The target is an ABM domain-containing protein.

Target sequence: MAIGAFVTLTPKVGAAAELLERTVDVIADVRTEPGNLMSVTLRDPDQPEKIFLFEIYRDQAAIAAHKVAAHSVEKGPAVHALFGEPLHTAWFETVDWPEDPRS

Starting nanobody, numbered sequentially along the chain: QVQLQESGGGLVQSGGSLRLSCAASRNLNDFNTMGWYRQAPGNQRELVASINFLGSTNYVDSVKGRFTISRDIAENTVYLQMNSLNPEDTAVYYCKGDLSDGFGSYDYWGKGTQVTVSS

Predicted starting complex, target first:
Amino acid sequence: MAIGAFVTLTPKVGAAAELLERTVDVIADVRTEPGNLMSVTLRDPDQPEKIFLFEIYRDQAAIAAHKVAAHSVEKGPAVHALFGEPLHTAWFETVDWPEDPRS
Amino acid sequence: QVQLQESGGGLVQSGGSLRLSCAASRNLNDFNTMGWYRQAPGNQRELVASINFLGSTNYVDSVKGRFTISRDIAENTVYLQMNSLNPEDTAVYYCKGDLSDGFGSYDYWGKGTQVTVSS
């Protein structure tokens, strides 16, 4: 079973554009991780300053590898510094997900 | 804004029991994994027990069969039941929450609670 995450990012006042730019940059690197099956950056038109992520990882080992990936270590702190609130994540187990949707 | 508050530590005789509590300021389901770590004087902080968002648990060998990690989602609290305590269990016990995603992992730690087991 794959693992899903829905992430909400709330920027500091005035930081929304920079947070979006840095998030898109990091998420491009996240998609290169073998265990990341999907990562999509989303906007809600009713909450234009917030940024949302929808992600699928192969398993818990993939999440552990993500924690120590070079791009996470190198770029994560600059993204985190722009948060006005700690990130919020909802975790899911997939019920139906195609094997290796990108391989 | 993310706070973890431990309680339940103290002095106990060898063979005794304690239950540690970790109250979170956020819904426990926001955490991928929560756990208890301990640090004795002169040692590195070590994992004791963990529980993930699916309820799967993991224990270091030295506590298997004696310690039980559990959680109460309605109370946003994680517990560590410690039975058959011995002096080697003396340490500061820390609650940890893993809020990871998209940007690596961000670990949140409580302040710690002292557990002292007298012989």

All structures and binding outcomes here were computed by a model, and none was measured.

## Trial 1: G104A and Y106A

The CDR3 swaps G104A and Y106A ranked about level with the starting nanobody, which remained the template, meaning the best design so far. Position 104 lost its backbone hydrogen bond to target H66. Trimming Y106 removed packing against target H80 and a hydrogen bond to the backbone of target G76. These contacts appeared dispensable.

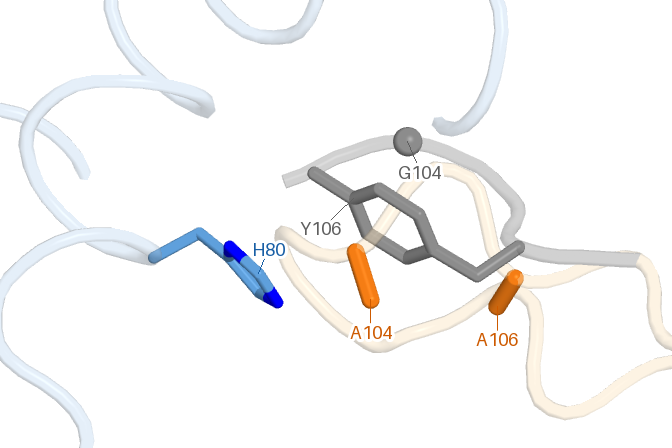
G104A and Y106A near target H80, with the old binder laid onto the new pose, old side chains in gray, new ones in orange and target residues in blue. These views use one predicted model apiece and draw its polar contacts as dashes; only those that persist from model to model count as bonds in the text.

## Trial 2: F103Y

F103Y, in CDR3, left the prediction essentially unchanged. Both rings nestled among target L9, T23, V26, L53, V79 and F83, and the tyrosine added a backbone hydrogen bond to target H66. This largely hydrophobic pocket seemed to accept either aromatic ring without rewarding the hydroxyl. The template kept F103.

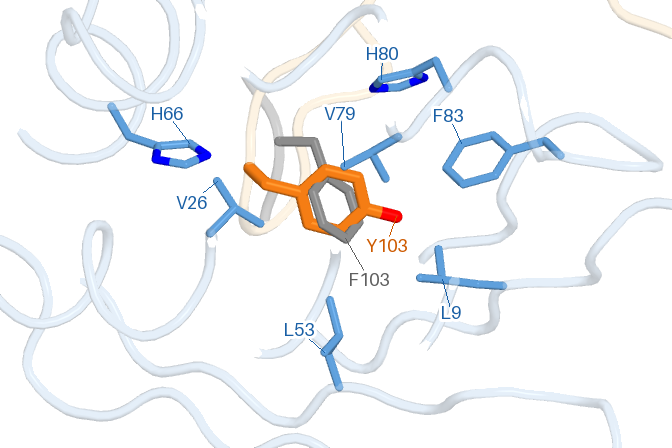
F103Y among target L9, V26, L53, H66, V79, H80 and F83.

## Trial 3: Y108N

With Y108N at the end of CDR3, the design was neither a better nor a poorer predicted binder, and the swap was dropped. The tyrosine had only grazed target P86, and asparagine made no lasting contact, so there was probably little to lose.

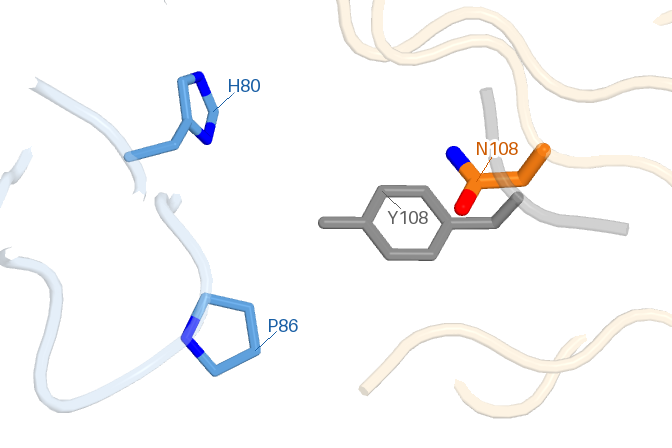
Y108N with target H80 and P86.

## Trial 4: L99F

The CDR3 swap L99F came out even with the template and was not kept. Leucine had just brushed target L87, whereas the larger phenylalanine rested against it. Closer hydrophobic contact at this spot was not enough to move the ranking.

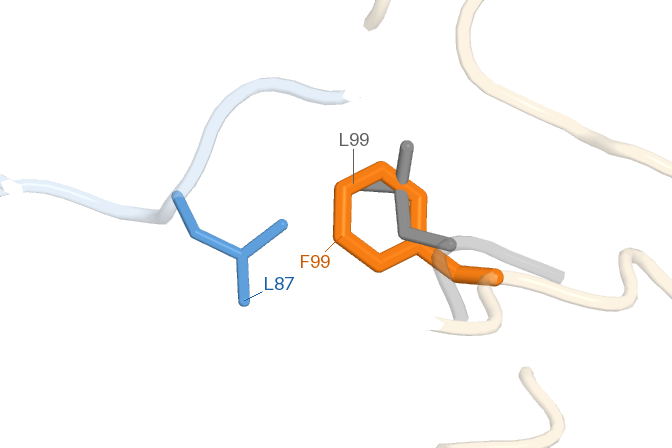
L99F beside target L87.

## Trial 5: G104T and Y106L

Pairing G104T with Y106L in CDR3 ranked about the same, leaving the template in place. Threonine kept the backbone hydrogen bond to target H66 while also packing and hydrogen bonding with target H80. Leucine gave up the bond to target G76 but lay against target H80 and L87. Binder F103 also gained contacts with target I27 and H66. The contacts do not explain why this busier interface did no better.

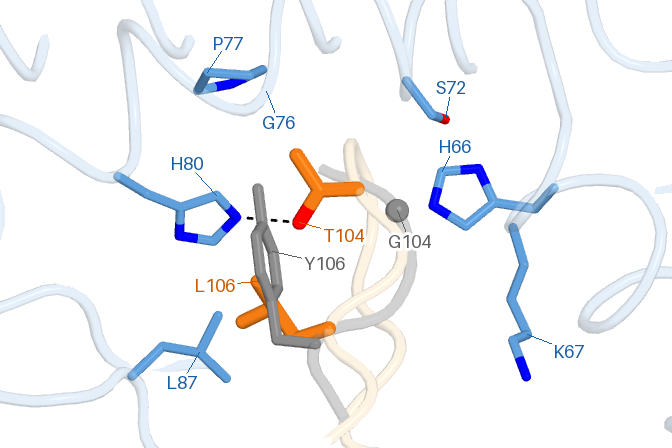
G104T and Y106L with target residues including H66, G76, H80 and L87.

## Trial 6: G102Y

G102Y, in CDR3, gave a poorer predicted binder and was discarded. The glycine had made backbone hydrogen bonds to target E55 and H66. The variant could not be placed reliably on the target, so its contacts are unknown. Glycine lets a backbone turn tightly and approach closely, and a tyrosine plausibly did not fit.

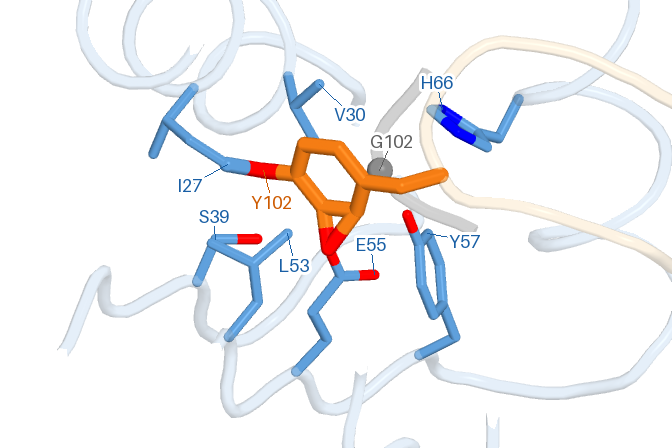
G102Y with target residues including I27, V30, E55, Y57 and H66.

## Trial 7: D30E and N32F

Together, the CDR1 swaps D30E and N32F came out ahead in the prediction and became part of the template. Glutamate preserved the aspartate's hydrogen bond and packing with target H88, along with the backbone bond to target W91. One methylene longer, it also reached target T89, packing there and hydrogen bonding to its backbone.

Phenylalanine gave up the asparagine's hydrogen bond to target Q60 but extended the packing from target W91 to I3, Q60 and I63. Either the longer reach or the broader nonpolar surface could have helped, since neither swap was tested alone.

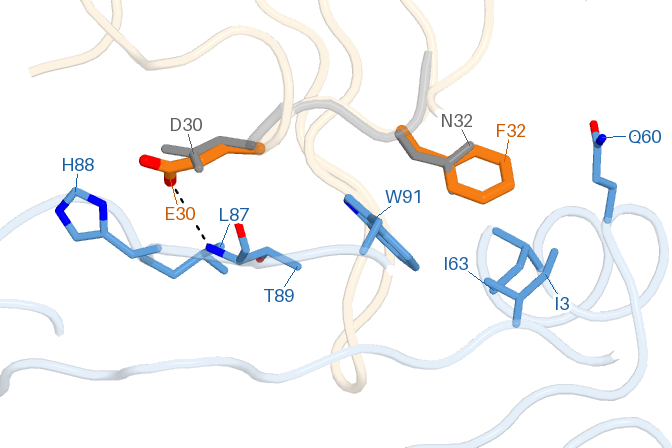
D30E and N32F with target I3, Q60, I63, L87, H88, T89 and W91.

## Trial 8: N52D and Y108V

N52D in CDR2 and Y108V in CDR3 made no real difference to the ranking, and neither was kept. Aspartate turned a glancing contact with target Q60 into a hydrogen bond, while valine lost the faint touch on target P86. Elsewhere, binder G102 gained a backbone bond to target H66 and binder Y106 came away from target H80. Small gains and losses may have cancelled.

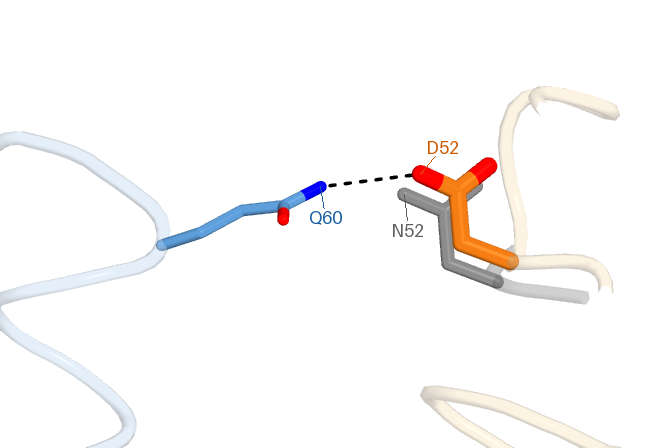
N52D beside target Q60.

## Trial 9: E30Y and N52Y

The design carrying E30Y in CDR1 and N52Y in CDR2 ranked far worse than the template and was rejected. No dependable binding arrangement emerged. E30 had engaged target H88, T89 and W91, whereas N52 had only skimmed target Q60. Losing the glutamate's network is a reasonable suspect, although crowding by either new ring is also possible.

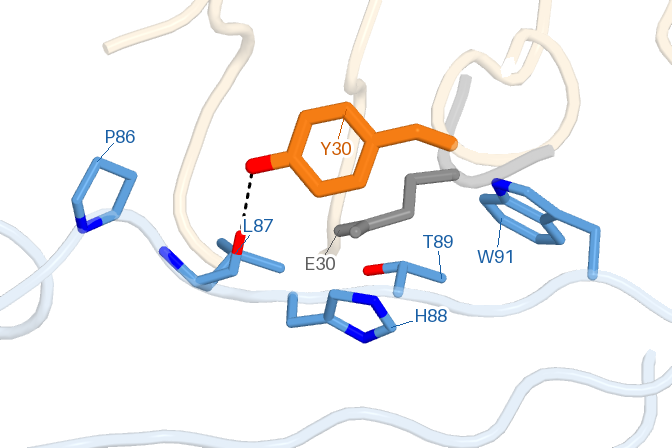
E30Y with target P86, L87, H88, T89 and W91.

## Trial 10: N29S and E30Q

With N29S and E30Q in CDR1, the nanobody was expected to be a weaker binder, so the template stood. Position 29 stayed marginally in touch with target T89 and W91. Glutamine retained packing on target H88 and the backbone bond to W91, but lost the hydrogen bond to H88 and the contacts with T89. Binder R26 also let go of target H88, and binder V2 of target P86, despite new contacts elsewhere. Glutamine is nearly the shape of glutamate, which suggests that the carboxylate mattered, though N29S may have contributed.

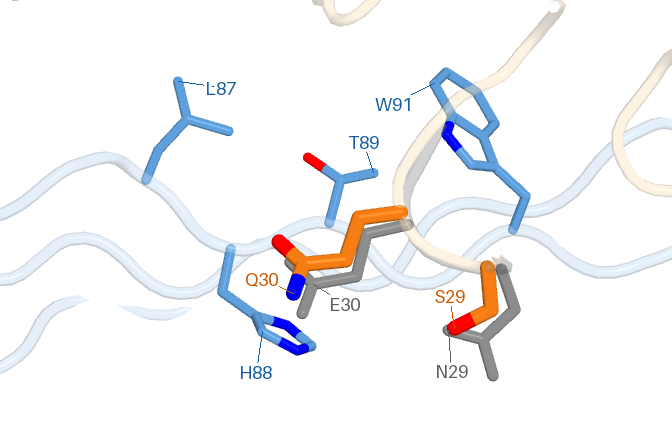
E30Q and N29S with target L87, H88, T89 and W91.

## Trial 11: S100V

S100V, in CDR3, produced a better predicted binder and was carried forward. Like serine, valine sat against target W91, and it added a backbone hydrogen bond to target T89. Binder L99 now packed against target L87 and binder F103 against target H80, while binder D101 left target V7. A nonpolar, branched side chain probably suited the tryptophan surface better than a hydroxyl, and may have steadied the loop.

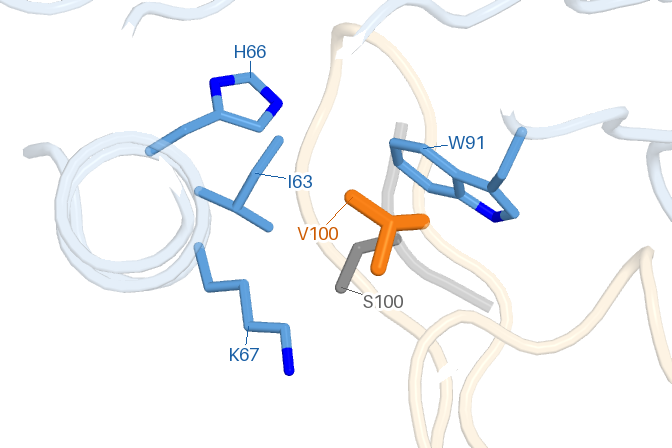
S100V with target I63, H66, K67 and W91.

## Trial 12: F32V and Y106N

The ranking held steady with F32V in CDR1 and Y106N in CDR3, and the template was retained. Valine still touched target W91 but no longer reached I3, Q60 or I63. Asparagine kept the packing on target H80, adding a hydrogen bond to it and contact with target L87. Binder N52 and V100 lost their bonds to target Q60 and T89, respectively. Either the ring at 32 was not essential or the other swap compensated.

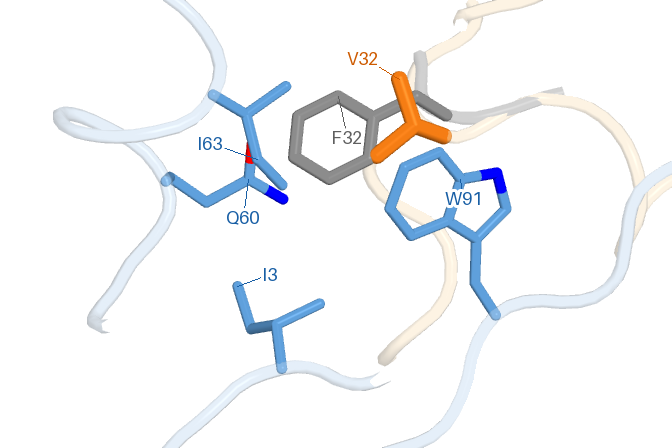
F32V with target I3, Q60, I63 and W91.

## Trial 13: D98P and L99F

D98P and L99F, both in CDR3, came out behind in the prediction and were dropped. Proline removed the salt bridge to target K67 and found no stable contact of its own, while position 99 stayed against target L87. Binder V100 also lost its backbone bond to target T89. L99F alone had been neutral on an earlier template, making D98P the likelier cause, through lost charge pairing or a constrained backbone.

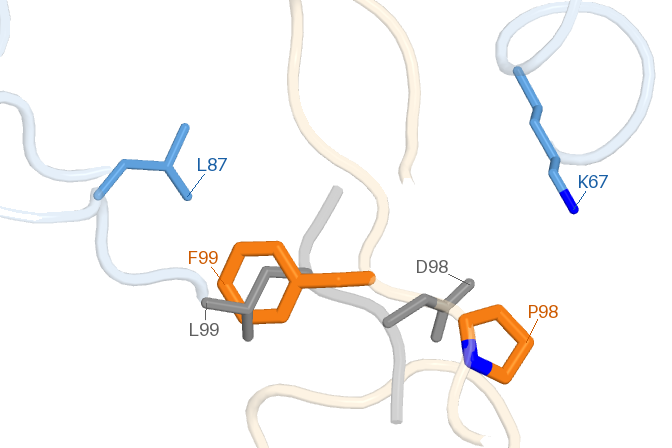
D98P and L99F with target K67 and L87.

## Trial 14: G104Q and Y108M

Combining G104Q and Y108M in CDR3 made a poorer predicted binder, which was set aside. Glycine had lightly touched target H66, K67 and S72, whereas glutamine lay against target G76 and H80 and hydrogen bonded to the latter. Methionine made no persistent contact. Farther away, binder V2, E30 and L99 lost interactions with target P86, T89 and L87, respectively. Other swaps at 108 had been tolerated, as had alanine and threonine at 104, so the longer glutamine may have shifted the binder.

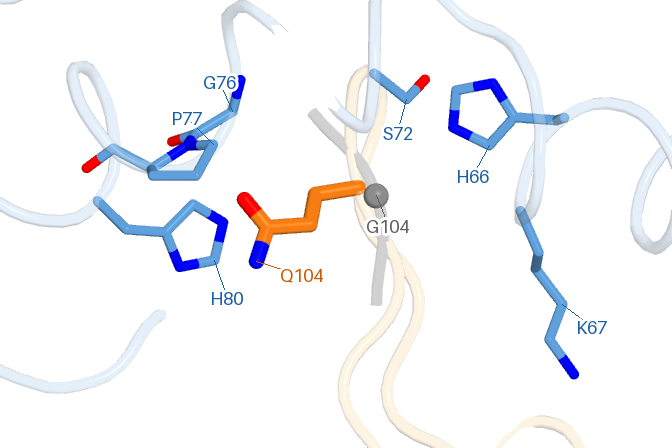
G104Q with target H66, K67, S72, G76, P77 and H80.

## Trial 15: Y106R

Y106R, in CDR3, ranked on a par with the template and was not adopted. Arginine leaned on target H80 as tyrosine had. Along with the alanine, leucine and asparagine variants, this suggested a position with little chemical preference.

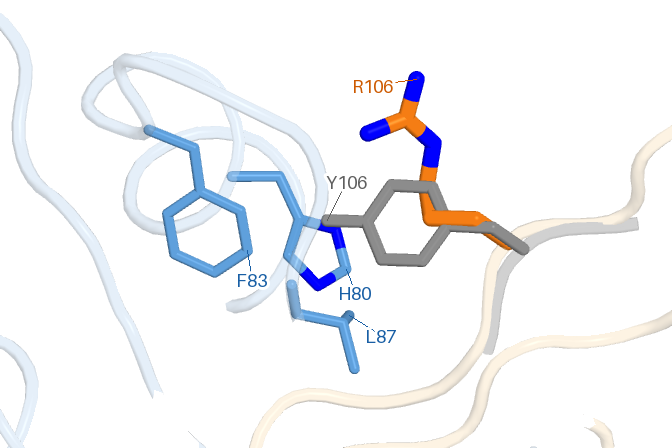
Y106R with target H80, F83 and L87.

## Trial 16: E30I and V100P

A weaker binder was expected from E30I in CDR1 with V100P in CDR3, and neither was kept. Isoleucine held only the backbone bond to target W91, losing target H88 and T89, and binder R26 lost its hydrogen bonds to target P86 and H88. Proline packed against target I63, K67 and W91, but the backbone bond to target T89 disappeared, consistent with proline lacking an amide hydrogen. A new salt bridge from binder D107 to target K67 did not rescue the design. Either swap could have been responsible.

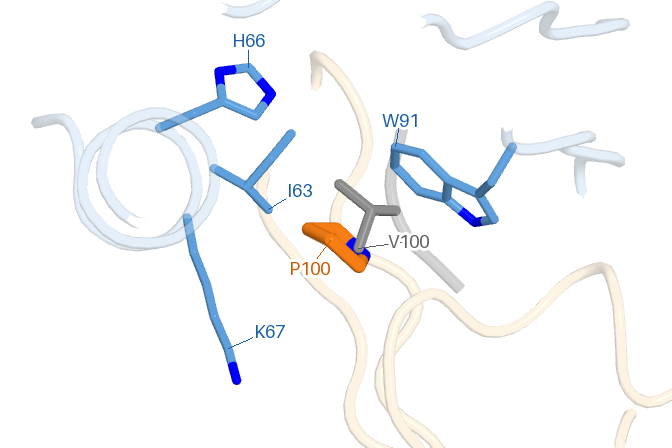
V100P with target I63, H66, K67 and W91.

## Trial 17: F32Y and D101S

F32Y in CDR1 with D101S in CDR3 ranked better, and both entered the template. Tyrosine stayed against target I63 and W91 but left I3 and Q60. Serine kept the backbone bond to target H66 and exchanged contacts with target H80 and L87 for packing on V7. Binder G102 and G104 gained backbone bonds to target E55 and H66, respectively, while binder V100 lost its bond to target T89.

A small neutral residue may suit this spot, where the starting design had placed D101 near the like charge of target E55. That is an inference, and F32Y could account for some or all of the gain.

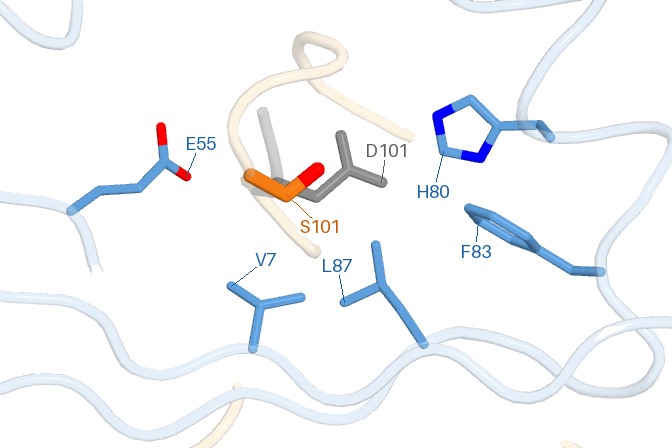
D101S with target V7, E55, H80, F83 and L87.

## What the predictions favor

The best design carried D30E, N32Y, S100V and D101S. It ranked far better than the starting nanobody, with moderate confidence in its modelled interface.

Final sequence: QVQLQESGGGLVQSGGSLRLSCAASRNLNEFYTMGWYRQAPGNQRELVASINFLGSTNYVDSVKGRFTISRDIAENTVYLQMNSLNPEDTAVYYCKGDLVSGFGSYDYWGKGTQVTVSS

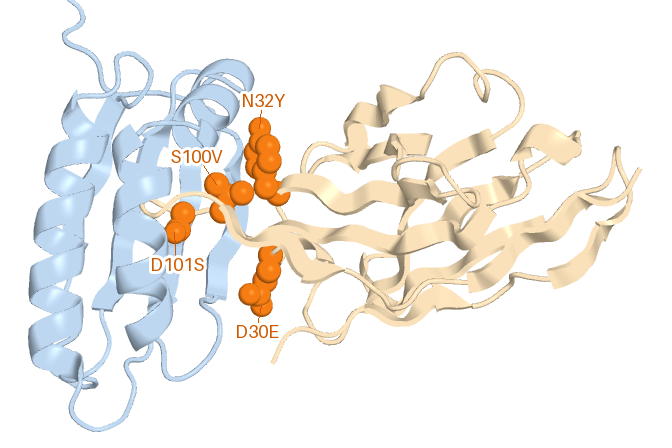
The whole final complex, with the target in pale blue, the binder in pale orange and side chains that differ from the start as orange spheres.

In CDR3, the predictions favored valine at 100 against target W91 and K67, and an aspartate at 98 paired with that lysine. Small residues at 101, 102 and 104 let the binder's backbone hydrogen bond to target E55 and H66. An aromatic ring at 103 filled the pocket around target L9, V26, L53, V79 and F83, although only phenylalanine and tyrosine were compared.

In CDR1, they favored glutamate at 30 against target H88, T89 and W91, supported by binder R26. The best design had tyrosine at 32 over target I63 and W91, though valine was tolerated in one pairing. In CDR2, F53 covered target I3, W91 and F92 but was never varied. Binder positions 99, 106 and 108 looked permissive.

The swaps to avoid, on these predictions, were bulk at 102 and, on the less direct evidence of paired swaps, loss of the acid at 30, proline at 98 or 100, a long side chain at 104 and possibly tyrosine at 52. Extra contacts alone did not reliably make a better predicted binder.